A binder for this site on a Pseudomonadota nucleotidyltransferase has a mixed surface to deal with. The target's helices expose aromatic and aliphatic side chains, while basic residues and short polar loops lie alongside, so covering the greasy part also means accommodating groups that prefer water. All structures here are modeled, and every statement about binding is a prediction drawn from them, not a measurement.

Target sequence: MSDLLNEYLMIKVNDSIRTNPDWELLLRQARGAGVLSRLAFFWKKFRLFSPPQHFAHHLESAETYWLSQKRIVNWELYNLSQVFKLLNIRLILLKGTAYSASGLNAGLGRVFSDIDILVPKHQLKEVKDALKWYGWFPEPMDNYDQRYYERWMHELPPLRHIKRGTSLDIHHNILPQTCSLYPDAELLLKASINIADTDYWVLAPEDMVLHSASHLFWGGEFENGLRDLSDIDLLLREFSGNDPSFWQNLHNRAKVLGLGKPLFYALRYATKLLDTPIPDSVILASAIYAGRSKNRVMDYLFLQALKPYHSSCVNSLTGFARWLLFLRSHWLKMPLYILLPHLFRKAWLRLAGNTEKT

Starting binder, 79 residues: SKPFNLEEFAKDLFKWVEQGDDKKIIKLLKEFIEFLKEELSKTQREYAENPKEYLKYKIRRLKKAIKQLEKLLKELESE

The binder uses three helices. On the first, Ala10 and Lys11 lie against target Trp331, Leu13 and Val17 meet target Val297, Phe14 sits among the target's hydrophobic side chains, and Glu18 pairs with target Lys261. The second helix brings Phe32 to target Phe320, and the third runs past target Leu317, Tyr300 and Arg296. Each mutant is compared with the parent sequence, meaning the best design up to that point.

The first mutant is A10K, and computed binding goes down sharply. A methyl group resting on target Trp331 becomes a long, charged side chain, and the binder can no longer be placed reliably on the target. Size or charge could be responsible.

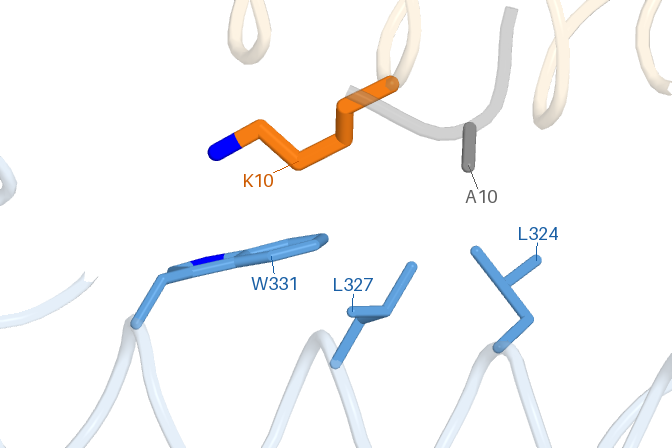
A10K beside target Leu324, Leu327 and Trp331, with the old side chain in gray, the new one in orange and target residues in blue. The close-ups each come from a single predicted structure, whose polar contacts are dashed; some don't hold up in repeat predictions, and the text doesn't count them.

With P3K, computed binding stays about level. The position is in the binder's N-terminal loop, where neither proline nor lysine keeps a contact with the target. Binder Leu6 picks up target Trp323, to no evident benefit, and the parent sequence stays.

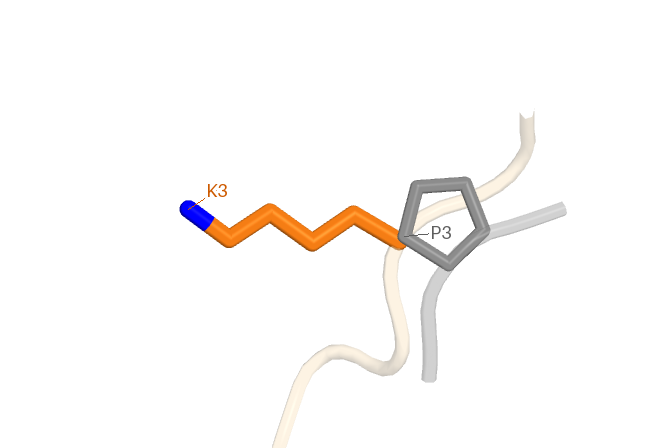
P3K, with no target residue near enough to draw.

L13W and R61Q together send computed binding far down. In the parent sequence, Leu13 leans on target Val297, while Arg61 on the third helix only grazes target Ser316. The mutant gives no trustworthy complex to inspect. Crowding by tryptophan is a reasonable suspicion, but the two mutations cannot be separated.

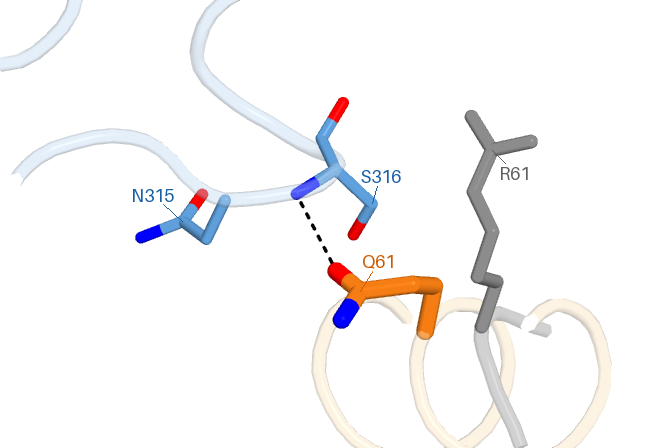
R61Q near target Asn315 and Ser316.

The next mutant pairs A10V with E79D, and computed binding drops steeply. Valine adds bulk where alanine meets target Trp331, and aspartate shortens the C-terminal side chain that forms salt bridges to target Lys294 and Arg296. No dependable binding mode emerges, and this pair alone cannot tell us which change matters.

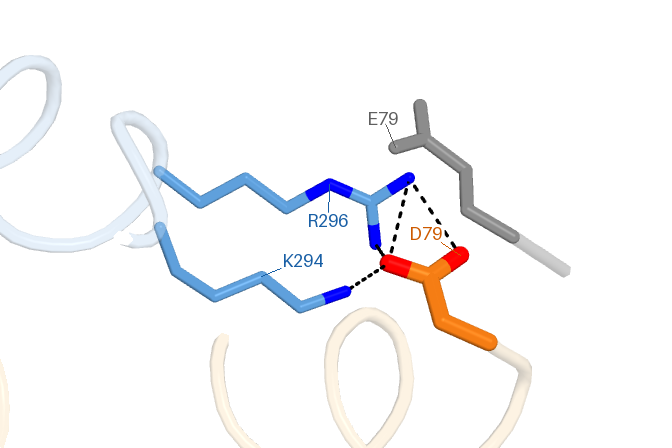
E79D with target Lys294 and Arg296.

For L72P, computed binding goes down. Leu72, on the third helix, lies against target Arg296 and Tyr300, and proline holds on to neither. The binder also loses the packing of Ala65 on target Leu317, the hydrogen bond from Gln68 to target Tyr300 and the salt bridge from Glu75 to target Arg296. New contacts with target Ser316 and Trp323 do not compensate. Proline lacks a backbone amide hydrogen, so it may disturb the helix as well as remove packing.

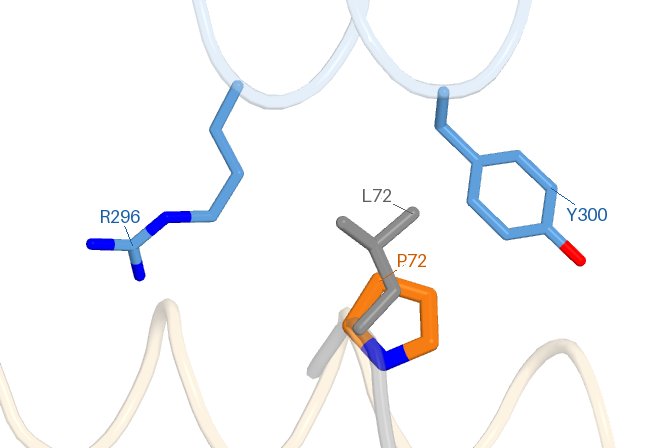
L72P facing target Arg296 and Tyr300.

A10V by itself takes computed binding a long way down. Alanine's contact with target Trp331 gives way to a complex too uncertain to interpret. Valine alone is therefore enough to produce a loss like the one seen with E79D present, and since it is uncharged, lack of room looks the likelier cause.

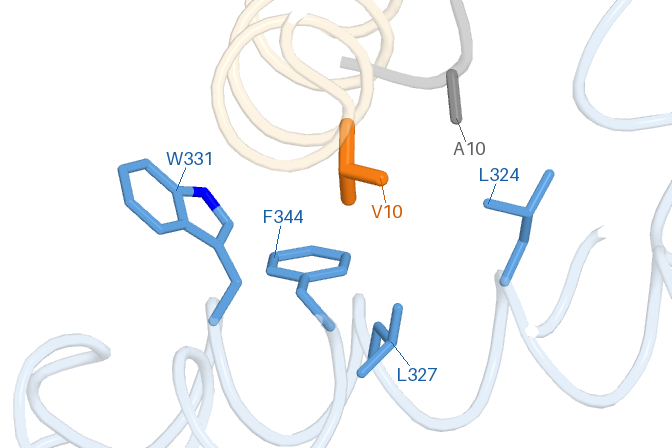
A10V among target Leu324, Leu327, Trp331 and Phe344.

With A10I, computed binding falls heavily, and the binder finds no well-defined position. Isoleucine offers target Trp331 more hydrophobic surface than alanine does, but that helps only if it fits. Lysine, valine and isoleucine are all larger than alanine, which suggests that the first helix approaches the target very closely here.

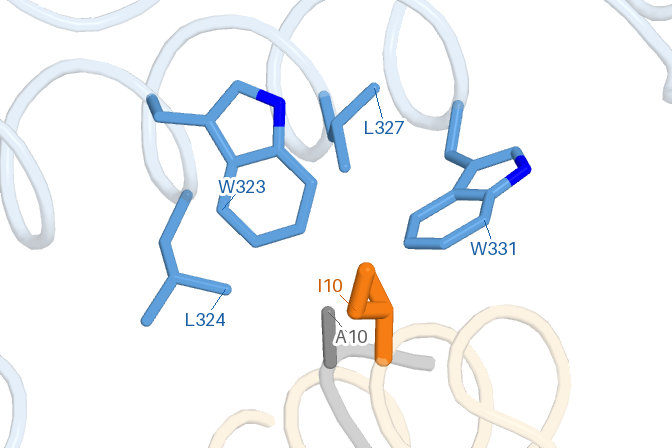
A10I among target Trp323, Leu324, Leu327 and Trp331.

L72V lowers computed binding. Valine still touches target Tyr300 but loses leucine's contact with target Arg296, and a new contact between binder Leu6 and target Trp323 does not offset this. Both valine and proline are shorter than leucine and less comfortable in a helix, so reach and helix stability may each contribute.

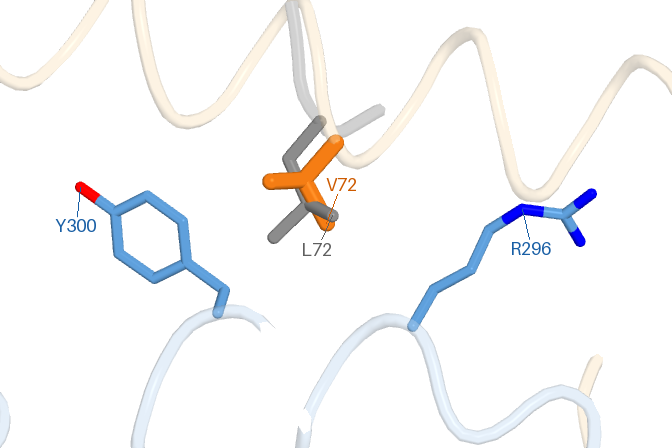
L72V facing target Arg296 and Tyr300.

When A10V is combined with L13F, computed binding goes down by a wide margin. Both mutations enlarge first-helix side chains, which in the parent sequence meet target Trp331 and Val297 respectively, and no credible complex results. Phenylalanine does not rescue the valine, and its own effect remains unknown.

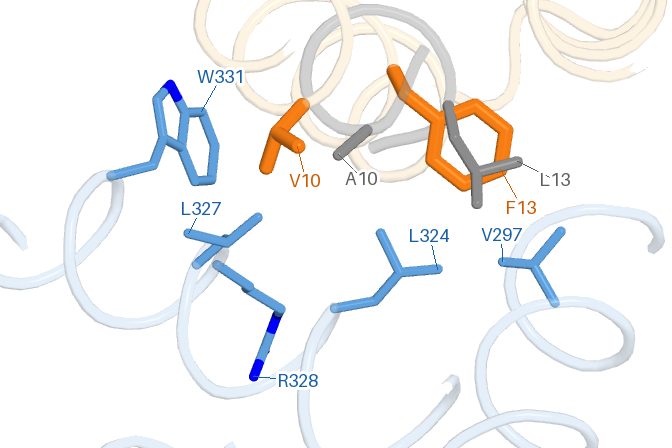
A10V and L13F with target Val297, Leu324, Leu327, Arg328 and Trp331.

D22N with E75V leaves computed binding essentially unchanged. On the second helix, Asn22 gives up aspartate's packing and salt bridge with target Lys294. On the third, Val75 still touches target Arg296 but cannot pair with its charge. These ion pairs appear to be worth little, perhaps because water competes well for them. Neither mutation is kept.

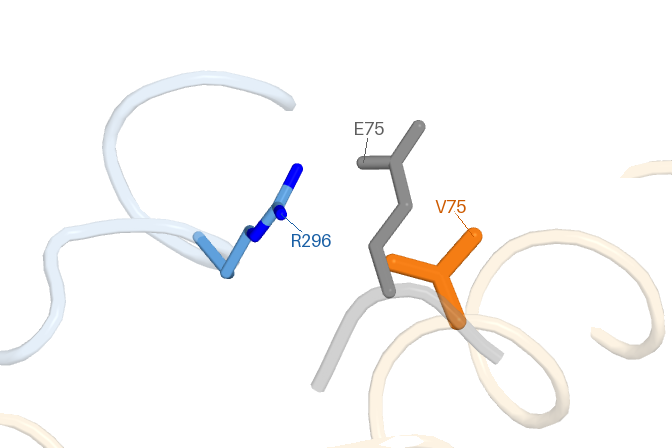
E75V next to target Arg296.

In the mutant carrying I25A and E75Q, computed binding goes down sharply. Ile25, on the second helix, only brushes target Val297, and Glu75 pairs with target Arg296. The mutant has no reliable bound arrangement, and those old contacts hardly explain so large a loss. Isoleucine may support the binder's own core, though neither mutation is tested alone.

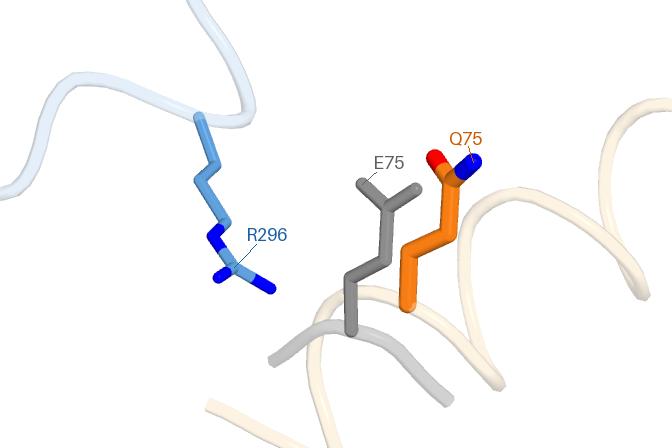
E75Q next to target Arg296.

F14M brings a large fall in computed binding. The phenylalanine ring nestles among target Met298, Leu301, Leu324, Leu325, Arg328 and Trp331, whereas with methionine the binder's placement becomes uncertain. Hydrophobicity alone seems insufficient, presumably because a narrow, flexible chain cannot fill this space as a flat, rigid ring does.

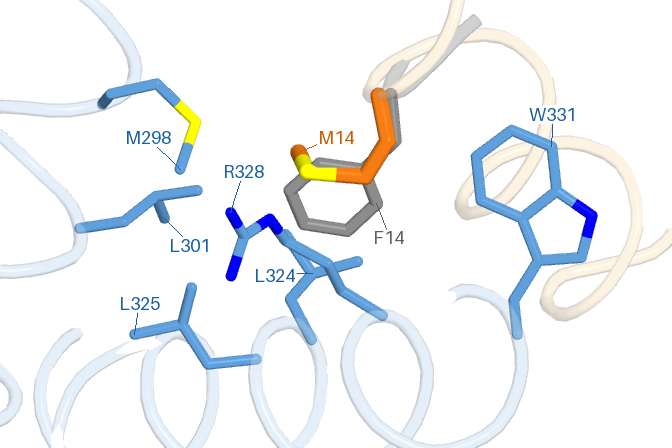
F14M surrounded by target Met298, Leu301, Leu324, Leu325, Arg328 and Trp331.

After D22E, computed binding is about where it was. Glutamate still lies against target Lys294, but without the salt bridge. Elsewhere, gains such as a backbone hydrogen bond between binder Val17 and that lysine come with losses such as the bond from binder Gln68 to target Tyr300. The ion pair again looks dispensable, and the starting binder remains the parent sequence.

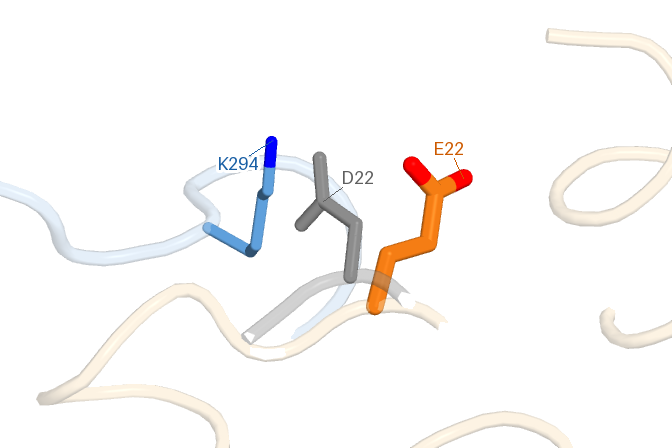
D22E next to target Lys294.

With E7M, computed binding goes up. Glutamate at this first-helix position makes only glancing contact with target Trp331, whereas methionine settles against target Trp323 and Leu327. A flexible, nonpolar side chain suits an indole and a leucine better than a carboxylate does, and it probably extends the buried hydrophobic patch. This mutant becomes the parent sequence.

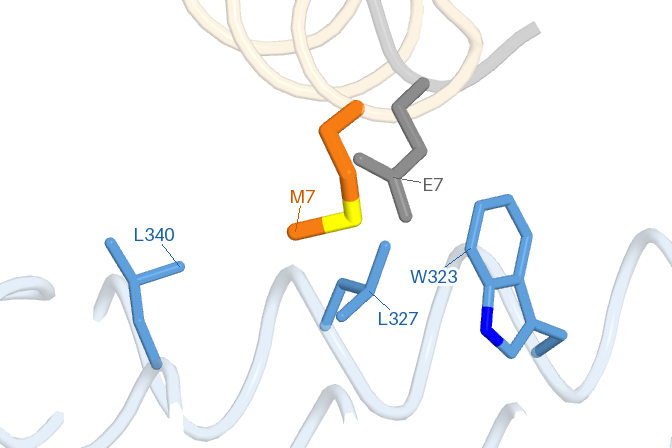
E7M with target Trp323, Leu327 and Leu340.

On that background, R61H makes no appreciable difference to computed binding. Arginine in this parent sequence rests on target Ser316, and histidine does the same, so the long cationic side chain seems unnecessary for the contact. Binder Asp22 gains packing against target Lys294, but the mutation is not carried forward.

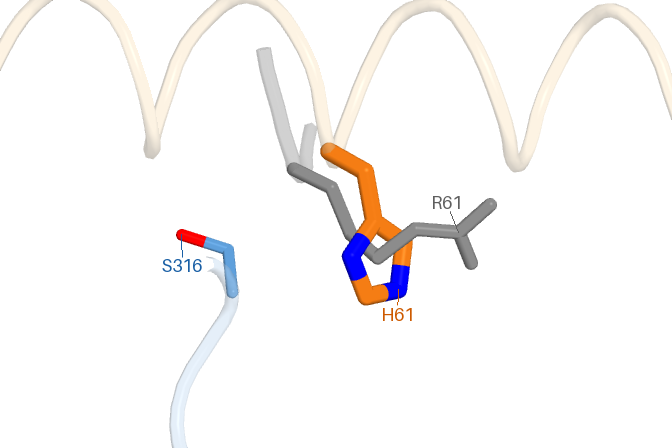
R61H next to target Ser316.

L6K together with E79D raises computed binding. On the first helix, Leu6 touches target Phe320, while Lys6 lies on target Trp323 instead, a plausible partner for both its methylenes and its charge. At the C-terminus, Asp79 keeps the packing and salt bridge with target Arg296 but loses glutamate's contact with target Lys294. Binder Gln68 also gains packing against target Tyr300. Neither mutation can claim the gain alone, and both join E7M in the parent sequence.

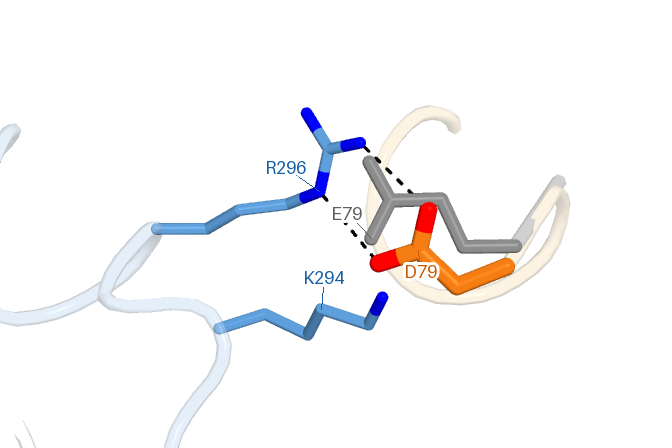
E79D alongside target Lys294 and Arg296.

With K64D, computed binding goes up substantially. Lysine on the third helix scarcely reaches target Ser316, but aspartate sits against this loop residue and hydrogen-bonds to both its side chain and its backbone. Binder Gln68 trades its packing on target Tyr300 for hydrogen bonds to target Gln304 and Asn315. A short carboxylate is a good acceptor for a hydroxyl and a backbone amide, and it likely helps organize this polar edge. The mutation is kept.

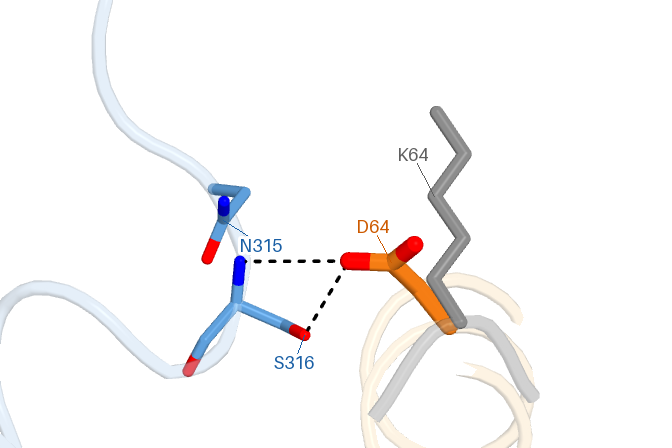
K64D with target Asn315 and Ser316.

The best design of the series thus carries L6K, E7M, K64D and E79D. Its computed binding is far above that of the starting binder, and its interface is predicted with confidence.

Final sequence: SKPFNKMEFAKDLFKWVEQGDDKKIIKLLKEFIEFLKEELSKTQREYAENPKEYLKYKIRRLKDAIKQLEKLLKELESD

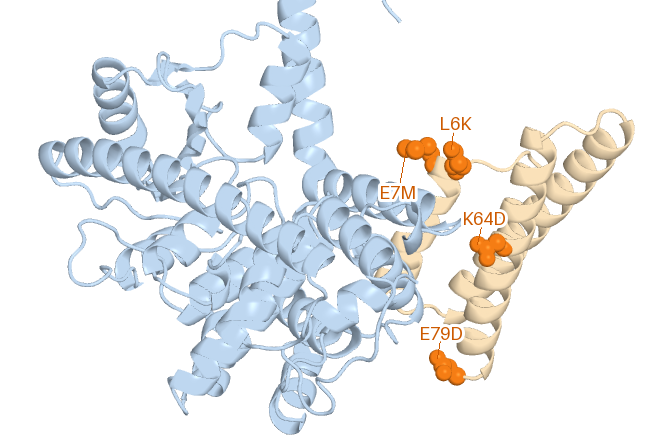
The whole final complex, with the target in pale blue, the binder in pale orange and side chains that differ from the start as orange spheres.

For this target, the predictions favor a closely fitted hydrophobic center. On the binder, that means an aromatic ring at Phe14, a very small side chain at Ala10 against target Trp331, and a flexible nonpolar one at Met7 over target Trp323 and Leu327. Binder Phe9 and Phe32 cover target Phe320, and Leu13 and Val17 cover target Val297, although none of these is tested individually.

Along the binder's third helix, the predictions favor Leu72 spanning target Arg296 and Tyr300, and a short hydrogen-bond acceptor, Asp64, facing target Ser316, with binder Gln68 bonding to the polar groups nearby. Binder Lys6 and Asp79 are favored as a pair, while salt bridges from positions 22 and 75 appear optional. The changes to avoid are added bulk at position 10, methionine in place of the ring at 14, and valine or proline at 72, along with the combinations L13W with R61Q and I25A with E75Q.